Student: The surface this nanobody covers on the target, an RloB family protein from unclassified Kitasatospora, combines exposed tryptophans, small residues in strands and loops, and many charged side chains on helices. Here are the two starting sequences, each numbered straight along its chain rather than by an antibody scheme.
Target: MSDFRRRIPRSRKEVCRRVFRSRLLVFCASKKTEKQYLQELKSETKNMTVSIKVVAEPGDPLSVVRAARKYWKANVDDFDACWVVTDVDDFDLTAARQEARQAGIGLAVSDPCFEYWLLLHFRSHDSHLSSYKSVERLLAKHVPGYDKSDLDFSPFKGGVADAVERARKRWDECEGLADRNPSTRMHEIVSEMLA
Starting nanobody: EVQLQASGGGFVQPGGSLRLSCAASGATSSRYTAGWFRQAPGKEREFVSAIGSEGLDFHYYADSVKGRFTISRDNSKNTVYLQMNSLRAEDTATYYCAWTRRFLARGSYDYWGQGTQVTVSS

Computed backbone of the complex, before any changes:
Amino acid sequence: MSDFRRRIPRSRKEVCRRVFRSRLLVFCASKKTEKQYLQELKSETKNMTVSIKVVAEPGDPLSVVRAARKYWKANVDDFDACWVVTDVDDFDLTAARQEARQAGIGLAVSDPCFEYWLLLHFRSHDSHLSSYKSVERLLAKHVPGYDKSDLDFSPFKGGVADAVERARKRWDECEGLADRNPSTRMHEIVSEMLA
Amino acid sequence: EVQLQASGGGFVQPGGSLRLSCAASGATSSRYTAGWFRQAPGKEREFVSAIGSEGLDFHYYADSVKGRFTISRDNSKNTVYLQMNSLRAEDTATYYCAWTRRFLARGSYDYWGQGTQVTVSS
């Protein structure tokens, strides 16, 4: 048997499926912010080899993982990967992490919150961040008038690749640590969208 | 260049067991998500199992093989295994291992090995 890539039959259906490198399913634990970000990023990228479906599922991390698991099981042939996007915030993530691992669902956690991912579009930051307010204060220096309920993507557009690299570096530096504040796993979703 | 060699296939009676191996060169196993796929003649390639990178306790199985197949990794040997128990005629296929740096459970992985034939027949 030779290389699969050279032997894939050429038909309109098979060629179309092979054009997509990834079909992503992403559940977001907040009502608006993460979904708005990902949808705007999708519309800005010229990469047509990735499709993404984003579902806003407000709730605690475990309930969101369970919702994602149920949806993906019912639609398993439509998606190549499933992610849940959530913050550390005040949640104990132990059960959510275990459920996600069992289901093969990626858990894209931002510690303390998604706005740390947004900050990385402008600069690195490795010092402890105790709350959303501490992150928001830093972010406001770069995006005065930032509104989590109505995301303006334009200030972030130019910094997406830098955010991926900054998040990856910090994520790797936190490997094995009990306290990963601050860090975010958003780089894995976003780098796939950019590729 | 990442190169993958799948081996361990053969002929086995229904109810029997086989262990497939996927050895790699040009890549470090712990850095990759590894998957097993299979294709029977005249059918589309289908997902069998995946194991996550870096020794994460991520193991995913197609419903048709849950409870019978176990995927595992030995980083010291740069090898991923598929232990197949309670084999059925329906498991007859060419089995392919594939690796990717992306977080995928299914779909088109980046690197593919040559297939190894598994035949389950009385």

Tutor: Every mutation we discuss is in the nanobody. The structures are computed, and so is each verdict on whether binding rises, falls or holds; nothing here is measured.

Student: The starting design is the first incumbent. Its CDR3 residue Arg102 forms a salt bridge with target Glu192, and Arg106 packs on target Val76 and Asp80. Asp110 has no steady contact. In which direction do p.Arg102His, p.Arg106Lys and p.Asp110Gly together push binding?

Tutor: Downward, by prediction, so the incumbent stays. The model finds no dependable placement for this candidate, so its new contacts can't be read. Histidine is a weaker partner for Glu192 than arginine, which may contribute, but the three mutations can't be separated.

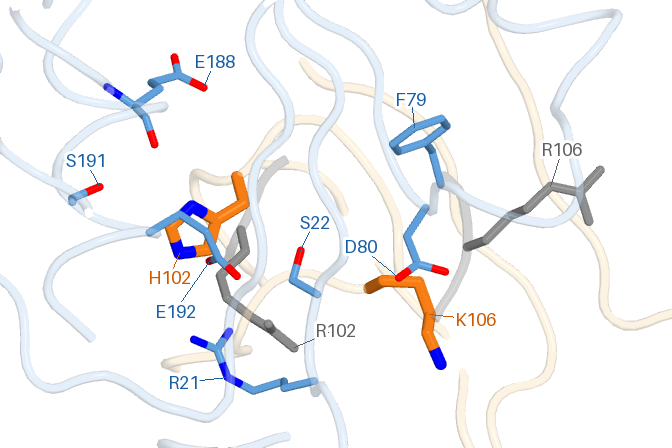
Close-up of p.Arg102His and p.Arg106Lys near target Arg21, Asp80 and Glu192, with the old side chain gray, the new one orange and target residues blue. These views use one predicted model apiece and draw its polar contacts as dashes; a bond that most other predictions lack is treated as absent in the text.

Student: Next, p.Phe58Gln in CDR2 and p.Phe103Trp in CDR3. Phe58 packs on target Gly104; Phe103 packs on target Trp83, Ile105 and Gly106. How would you characterise their impact on the bound state?

Tutor: It is predicted to be destabilised, and the incumbent stays. Again the modelled pose is unreliable. Glutamine gives up an aromatic ring at 58, while tryptophan is larger than phenylalanine and may not fit at 103. Either could be responsible.

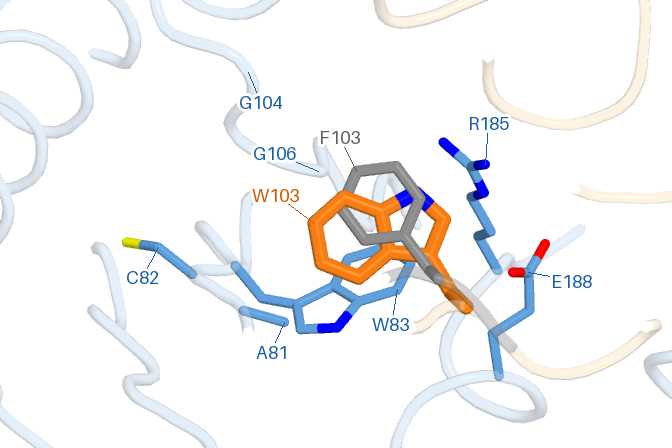
Close-up of p.Phe103Trp near target Trp83, Gly104 and Gly106.

Student: Now p.Asp57Ala, which removes a CDR2 side chain packed on target Arg101, with p.Arg102Glu. Which way does affinity shift?

Tutor: Downward; the predicted affinity drops and the incumbent is kept. No trustworthy pose emerges. Glu102 would bring negative charge towards target Glu192, a likely repulsion, though the loss of Asp57 may matter too.

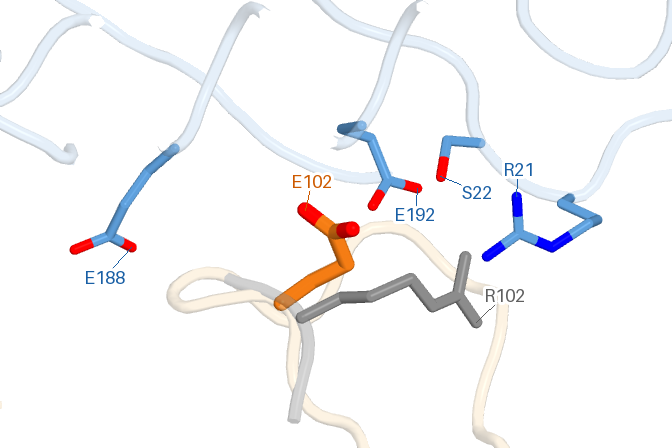
Close-up of p.Arg102Glu, laid onto the earlier design's pose, near target Arg21, Ser22 and Glu192.

Student: Does p.Arg102Pro, joined by p.Asp110Ser, push binding up or down?

Tutor: Downward, by prediction. The incumbent survives, and the candidate's placement is too uncertain to interpret. Proline has no charge to pair with target Glu192 and no polar side chain to replace arginine's hydrogen bond to target Ser22. That probably hurts, but p.Asp110Ser is not tested alone.

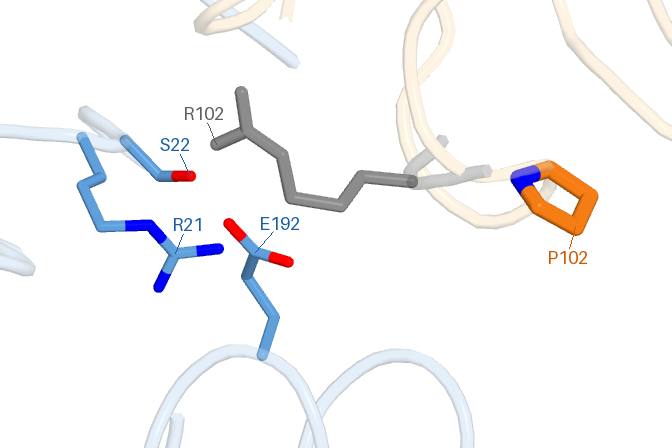
Close-up of p.Arg102Pro, laid onto the earlier design's pose, near target Arg21, Ser22 and Glu192.

Student: What about p.Phe58Asn, p.Arg102Lys and p.Arg106Phe? Lysine at least keeps the positive charge at 102. What happens to the bound state?

Tutor: The prediction is destabilisation, so the incumbent remains. There is no reliable pose to compare. Phe106 loses the positive charge beside target Asp80, and Asn58 loses an aromatic surface; either may outweigh the charge kept at 102.

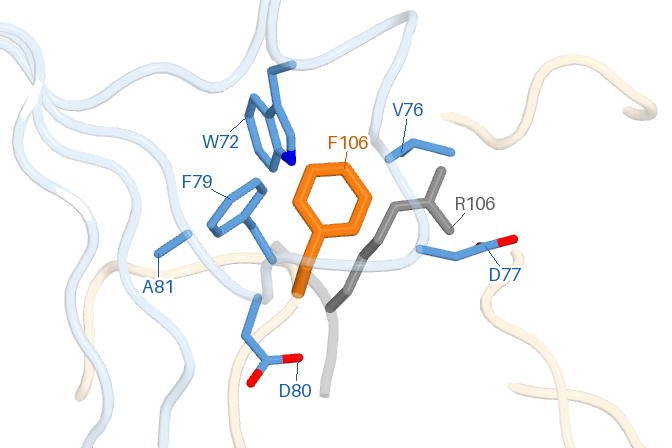
Close-up of p.Arg106Phe, laid onto the earlier design's pose, near target Val76, Asp77 and Asp80.

Student: Further along CDR3, Gly107 lies at the edge of target Asp80, and Ser108 has only slight contact with target Arg18 and Arg21. Where do p.Gly107Arg and p.Ser108Phe take affinity?

Tutor: Downward, according to the prediction, and the incumbent holds. The model can't place this candidate dependably. Arg107 has a suitable charge for Asp80, so charge doesn't explain the loss; two much bulkier side chains may simply crowd the site.

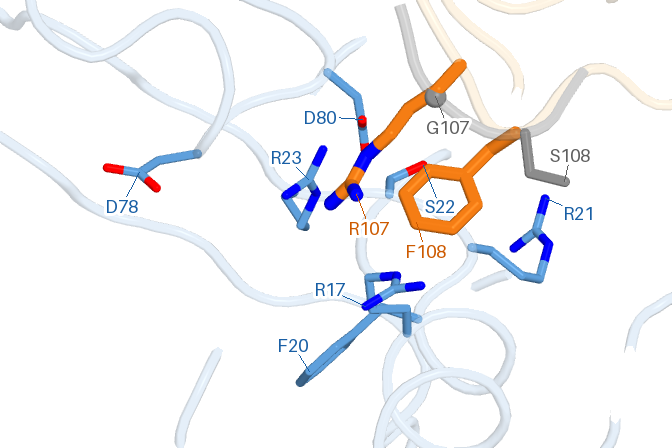
Close-up of p.Gly107Arg and p.Ser108Phe, laid onto the earlier design's pose, near target Arg21 and Asp80.

Student: Back in CDR2, Gly55 and Leu56 have no steady target contacts. In which direction do p.Gly55Glu and p.Leu56Asp push binding?

Tutor: Strongly upward, by prediction, and this candidate becomes the incumbent. Asp56 forms a salt bridge with target Arg185. Glu55 hydrogen-bonds to target Trp171, despite lying near the like-charged Glu175. The pose shifts: Arg106 gains a salt bridge with target Asp77, while Tyr60 loses its packing on target Ala103. The new acidic contacts plausibly help, but the pair is tested together.

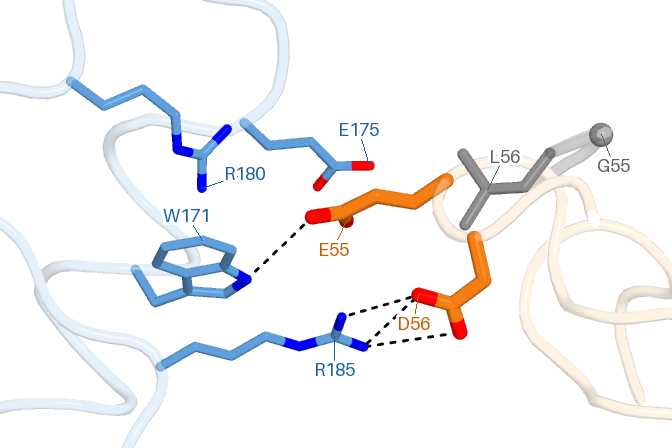
Close-up of p.Gly55Glu and p.Leu56Asp, with the old binder laid onto the new pose, near target Trp171, Glu175 and Arg185.

Student: On that background come p.Glu54Pro, p.Ala105Ile and p.Ser108Pro. Residue 54 touches nothing steadily, Ala105 packs on target Trp72, and Ser108 grazes target Phe20 and Arg21. How does the bound state respond?

Tutor: It is predicted to be greatly stabilised, giving a new incumbent. Pro108 now packs on Phe20 and Arg21, perhaps because it offers more nonpolar surface than serine. Ile105 keeps its backbone hydrogen bond to target Asp80 but loses the Trp72 packing. Elsewhere, Arg31 gains a salt bridge with target Asp172 and Phe103 reaches target Ala81, while Arg106 no longer packs on Asp80. Pro54 still has no steady contact, and the credit can't be divided.

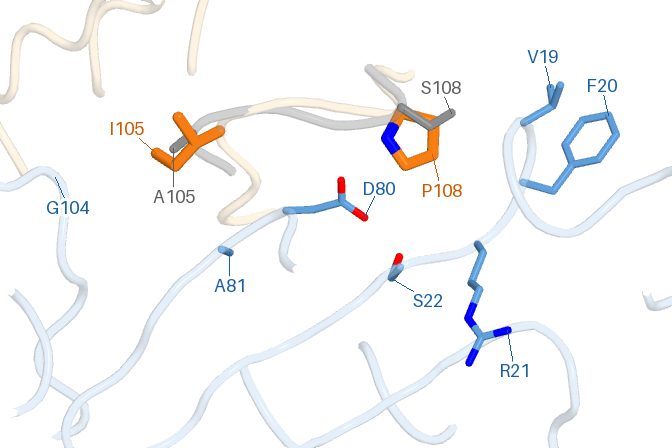
Close-up of p.Ala105Ile and p.Ser108Pro near target Phe20, Arg21, Asp80 and Gly104.

Student: In this incumbent, Asp57 has a salt bridge with target Arg101. Which way do p.Ser30Lys in CDR1 and p.Asp57Ser shift affinity?

Tutor: Neither way; predicted affinity is about unchanged, and the incumbent stays. Ser57 loses the salt bridge but still packs on Arg101, and Lys30 finds no steady partner. Small packing gains by Arg102 on target Arg21 and Pro108 on target Arg18 may offset the lost charge pair.

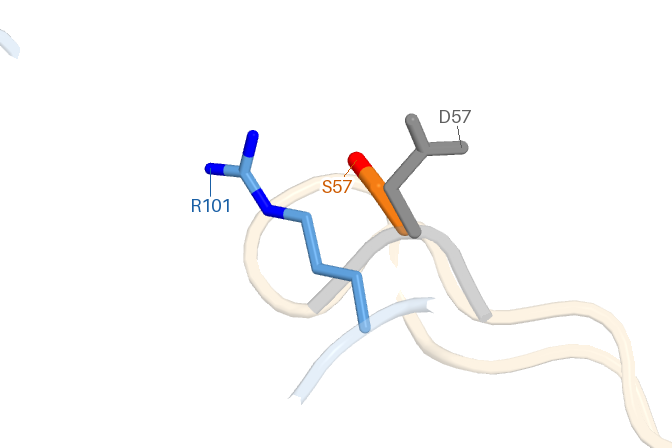
Close-up of p.Asp57Ser near target Arg101.

Student: With Phe58 on target Gly104 and Arg102 paired with target Glu192, where do p.Phe58His and p.Arg102Lys push binding?

Tutor: Far downward, by prediction, so the incumbent remains. The pose is no longer dependable. Histidine is aromatic but smaller and more polar than phenylalanine, which may suit this spot less well. Lysine keeps its charge, so charge alone may not be enough at 102.

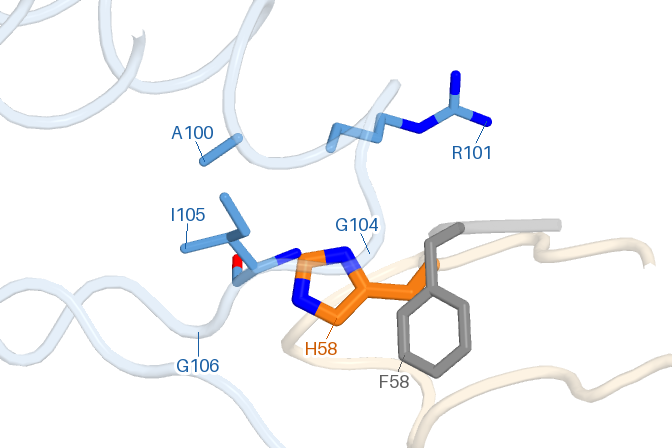
Close-up of p.Phe58His near target Arg101, Gly104 and Ile105.

Student: Then p.Arg106Asn and p.Gly107Ala. Arg106 packs on target Val76, pairs with target Asp77 and has a backbone hydrogen bond to target Asp80. What becomes of the bound state?

Tutor: It is predicted to be destabilised, and the incumbent stays. Asn106 retains only a faint contact with Asp80, whereas Ala107 gains packing there. Phe103 also loses target Ala81. Losing arginine's charge is a likely cost that the small gain at 107 doesn't cover.

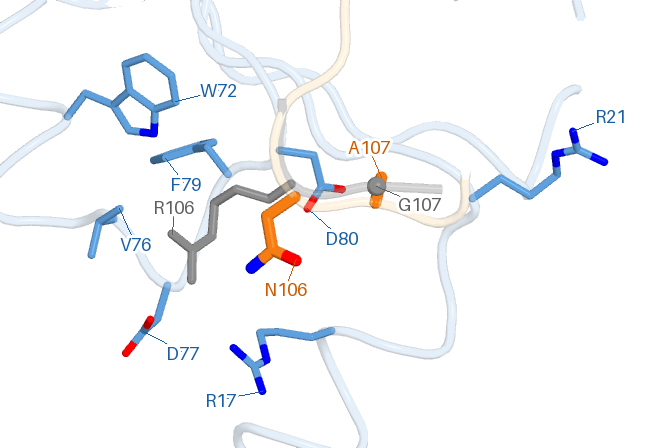
Close-up of p.Arg106Asn and p.Gly107Ala near target Val76, Asp77 and Asp80.

Student: Consider p.Asp57Gln with p.Leu104Thr. Leu104 has only marginal contacts, including target Asp80 and Ala81. Which way does affinity go?

Tutor: Upward; predicted affinity rises, and this is the new incumbent. Thr104 hydrogen-bonds to the backbone of Asp80, a polar contact leucine's side chain can't make. Gln57 swaps the salt bridge with target Arg101 for packing. Arg31 now also packs on target Glu175, Ile105 on target Gly104, and Arg106 on Asp80 instead of Val76. The threonine contact is a plausible contributor, not an isolated cause.

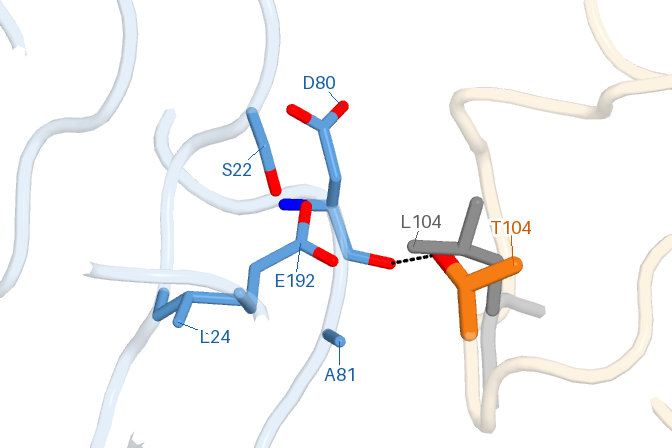
Close-up of p.Leu104Thr near target Ser22, Asp80 and Ala81.

Student: Arg31 now bridges target Asp172 and Glu175, while Phe103 packs on target Ala81, Trp83, Ile105 and Gly106. Do p.Arg31Asn and p.Phe103Thr push binding up or down?

Tutor: Far downward, by prediction; the incumbent stays. Asn31 keeps only faint contacts with the two acids. Thr103 gains hydrogen bonds to target Arg185 and Glu188 but packs only on Trp83. Salt bridges from Glu55 to target Arg180 and from Arg106 to Asp77 also vanish. Lost charge and lost aromatic surface probably both contribute.

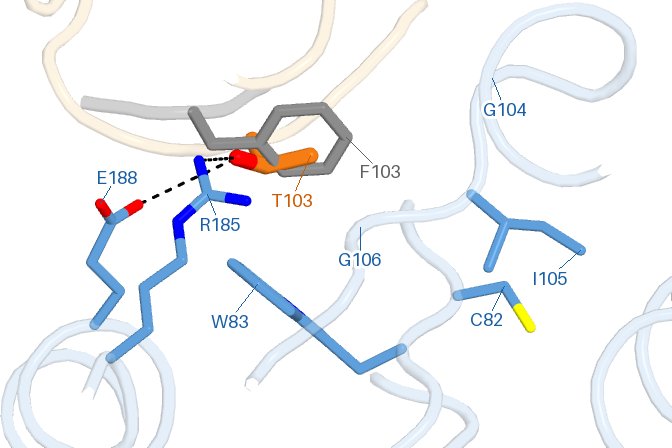
Close-up of p.Phe103Thr near target Trp83, Gly106, Arg185 and Glu188.

Student: How do p.Ile105Lys and p.Arg106Tyr affect the bound state?

Tutor: Severe destabilisation is predicted, so the incumbent is retained. Lys105 still packs on Trp72 but loses Gly104. Tyr106 packs on Trp72, Val76 and Asp80 but cannot replace arginine's salt bridge with Asp77. Both keep their backbone hydrogen bonds to Asp80, so the lost charge pair is a likelier problem than those bonds.

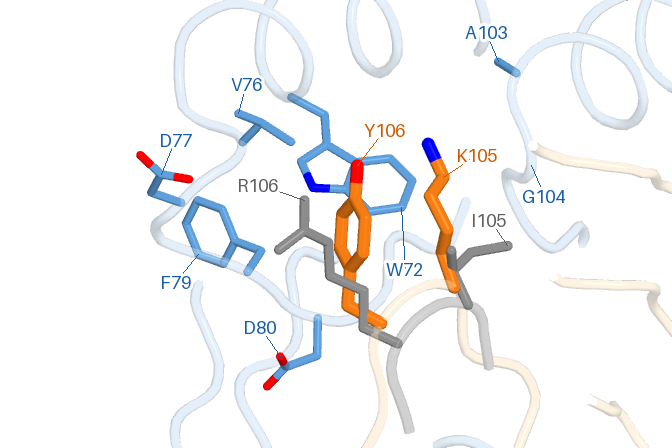
Close-up of p.Ile105Lys and p.Arg106Tyr near target Trp72, Asp77, Asp80 and Gly104.

Student: And p.Phe58Tyr, p.Arg102Pro and p.Ile105Val: which way do they shift affinity?

Tutor: Sharply downward, by prediction, leaving the incumbent in place. Tyr58 packs on Arg101 instead of Gly104. Pro102 loses the Glu192 salt bridge, although neighbouring Arg101 of the binder picks one up. Val105 barely reaches Asp80, and Arg106 loses Asp77. Valine's smaller side chain may contribute, but the three effects are entangled.

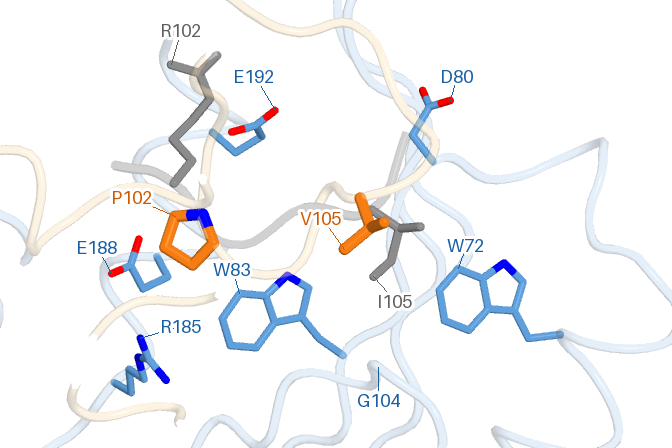
Close-up of p.Arg102Pro and p.Ile105Val near target Trp72, Asp80, Gly104 and Glu192.

Student: So which design is the overall best?

Tutor: The incumbent created by p.Asp57Gln and p.Leu104Thr, which also carries Pro54, Glu55, Asp56, Ile105 and Pro108. Its predicted binding is far stronger than the starting design's.
Final nanobody: EVQLQASGGGFVQPGGSLRLSCAASGATSSRYTAGWFRQAPGKEREFVSAIGSPEDQFHYYADSVKGRFTISRDNSKNTVYLQMNSLRAEDTATYYCAWTRRFTIRGPYDYWGQGTQVTVSS

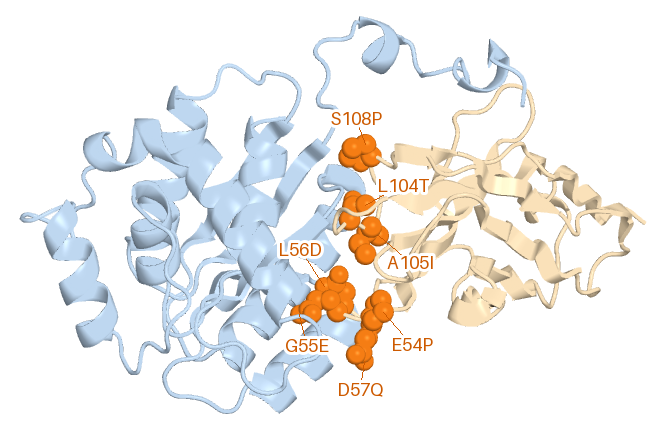
The whole final complex, with the target pale blue, the binder pale orange, and side chains that differ from the start shown as orange spheres.

Student: What does this target want from a binder?

Tutor: The predictions favor acids at 55 and 56, facing target Trp171, Arg180 and Arg185, and arginines at 31, 102 and 106, facing target acids. Every replacement tried at 102 or 106 loses, even lysine, though always alongside other mutations. Phenylalanine looks best at 58 and 103, with the same caution.

Student: And the remaining positions?

Tutor: Isoleucine at 105, threonine at 104 and proline at 108 belong to favored combinations. Position 57 seems more tolerant: serine holds level and glutamine appears in a gain, each with a partner mutation. The predictions advise against acid at 102, loss of arginine's charge at 106, and bulk at 107 and 108 together. An added contact is no guarantee: Thr103 and Tyr106 both gain some, yet their candidates fall well behind.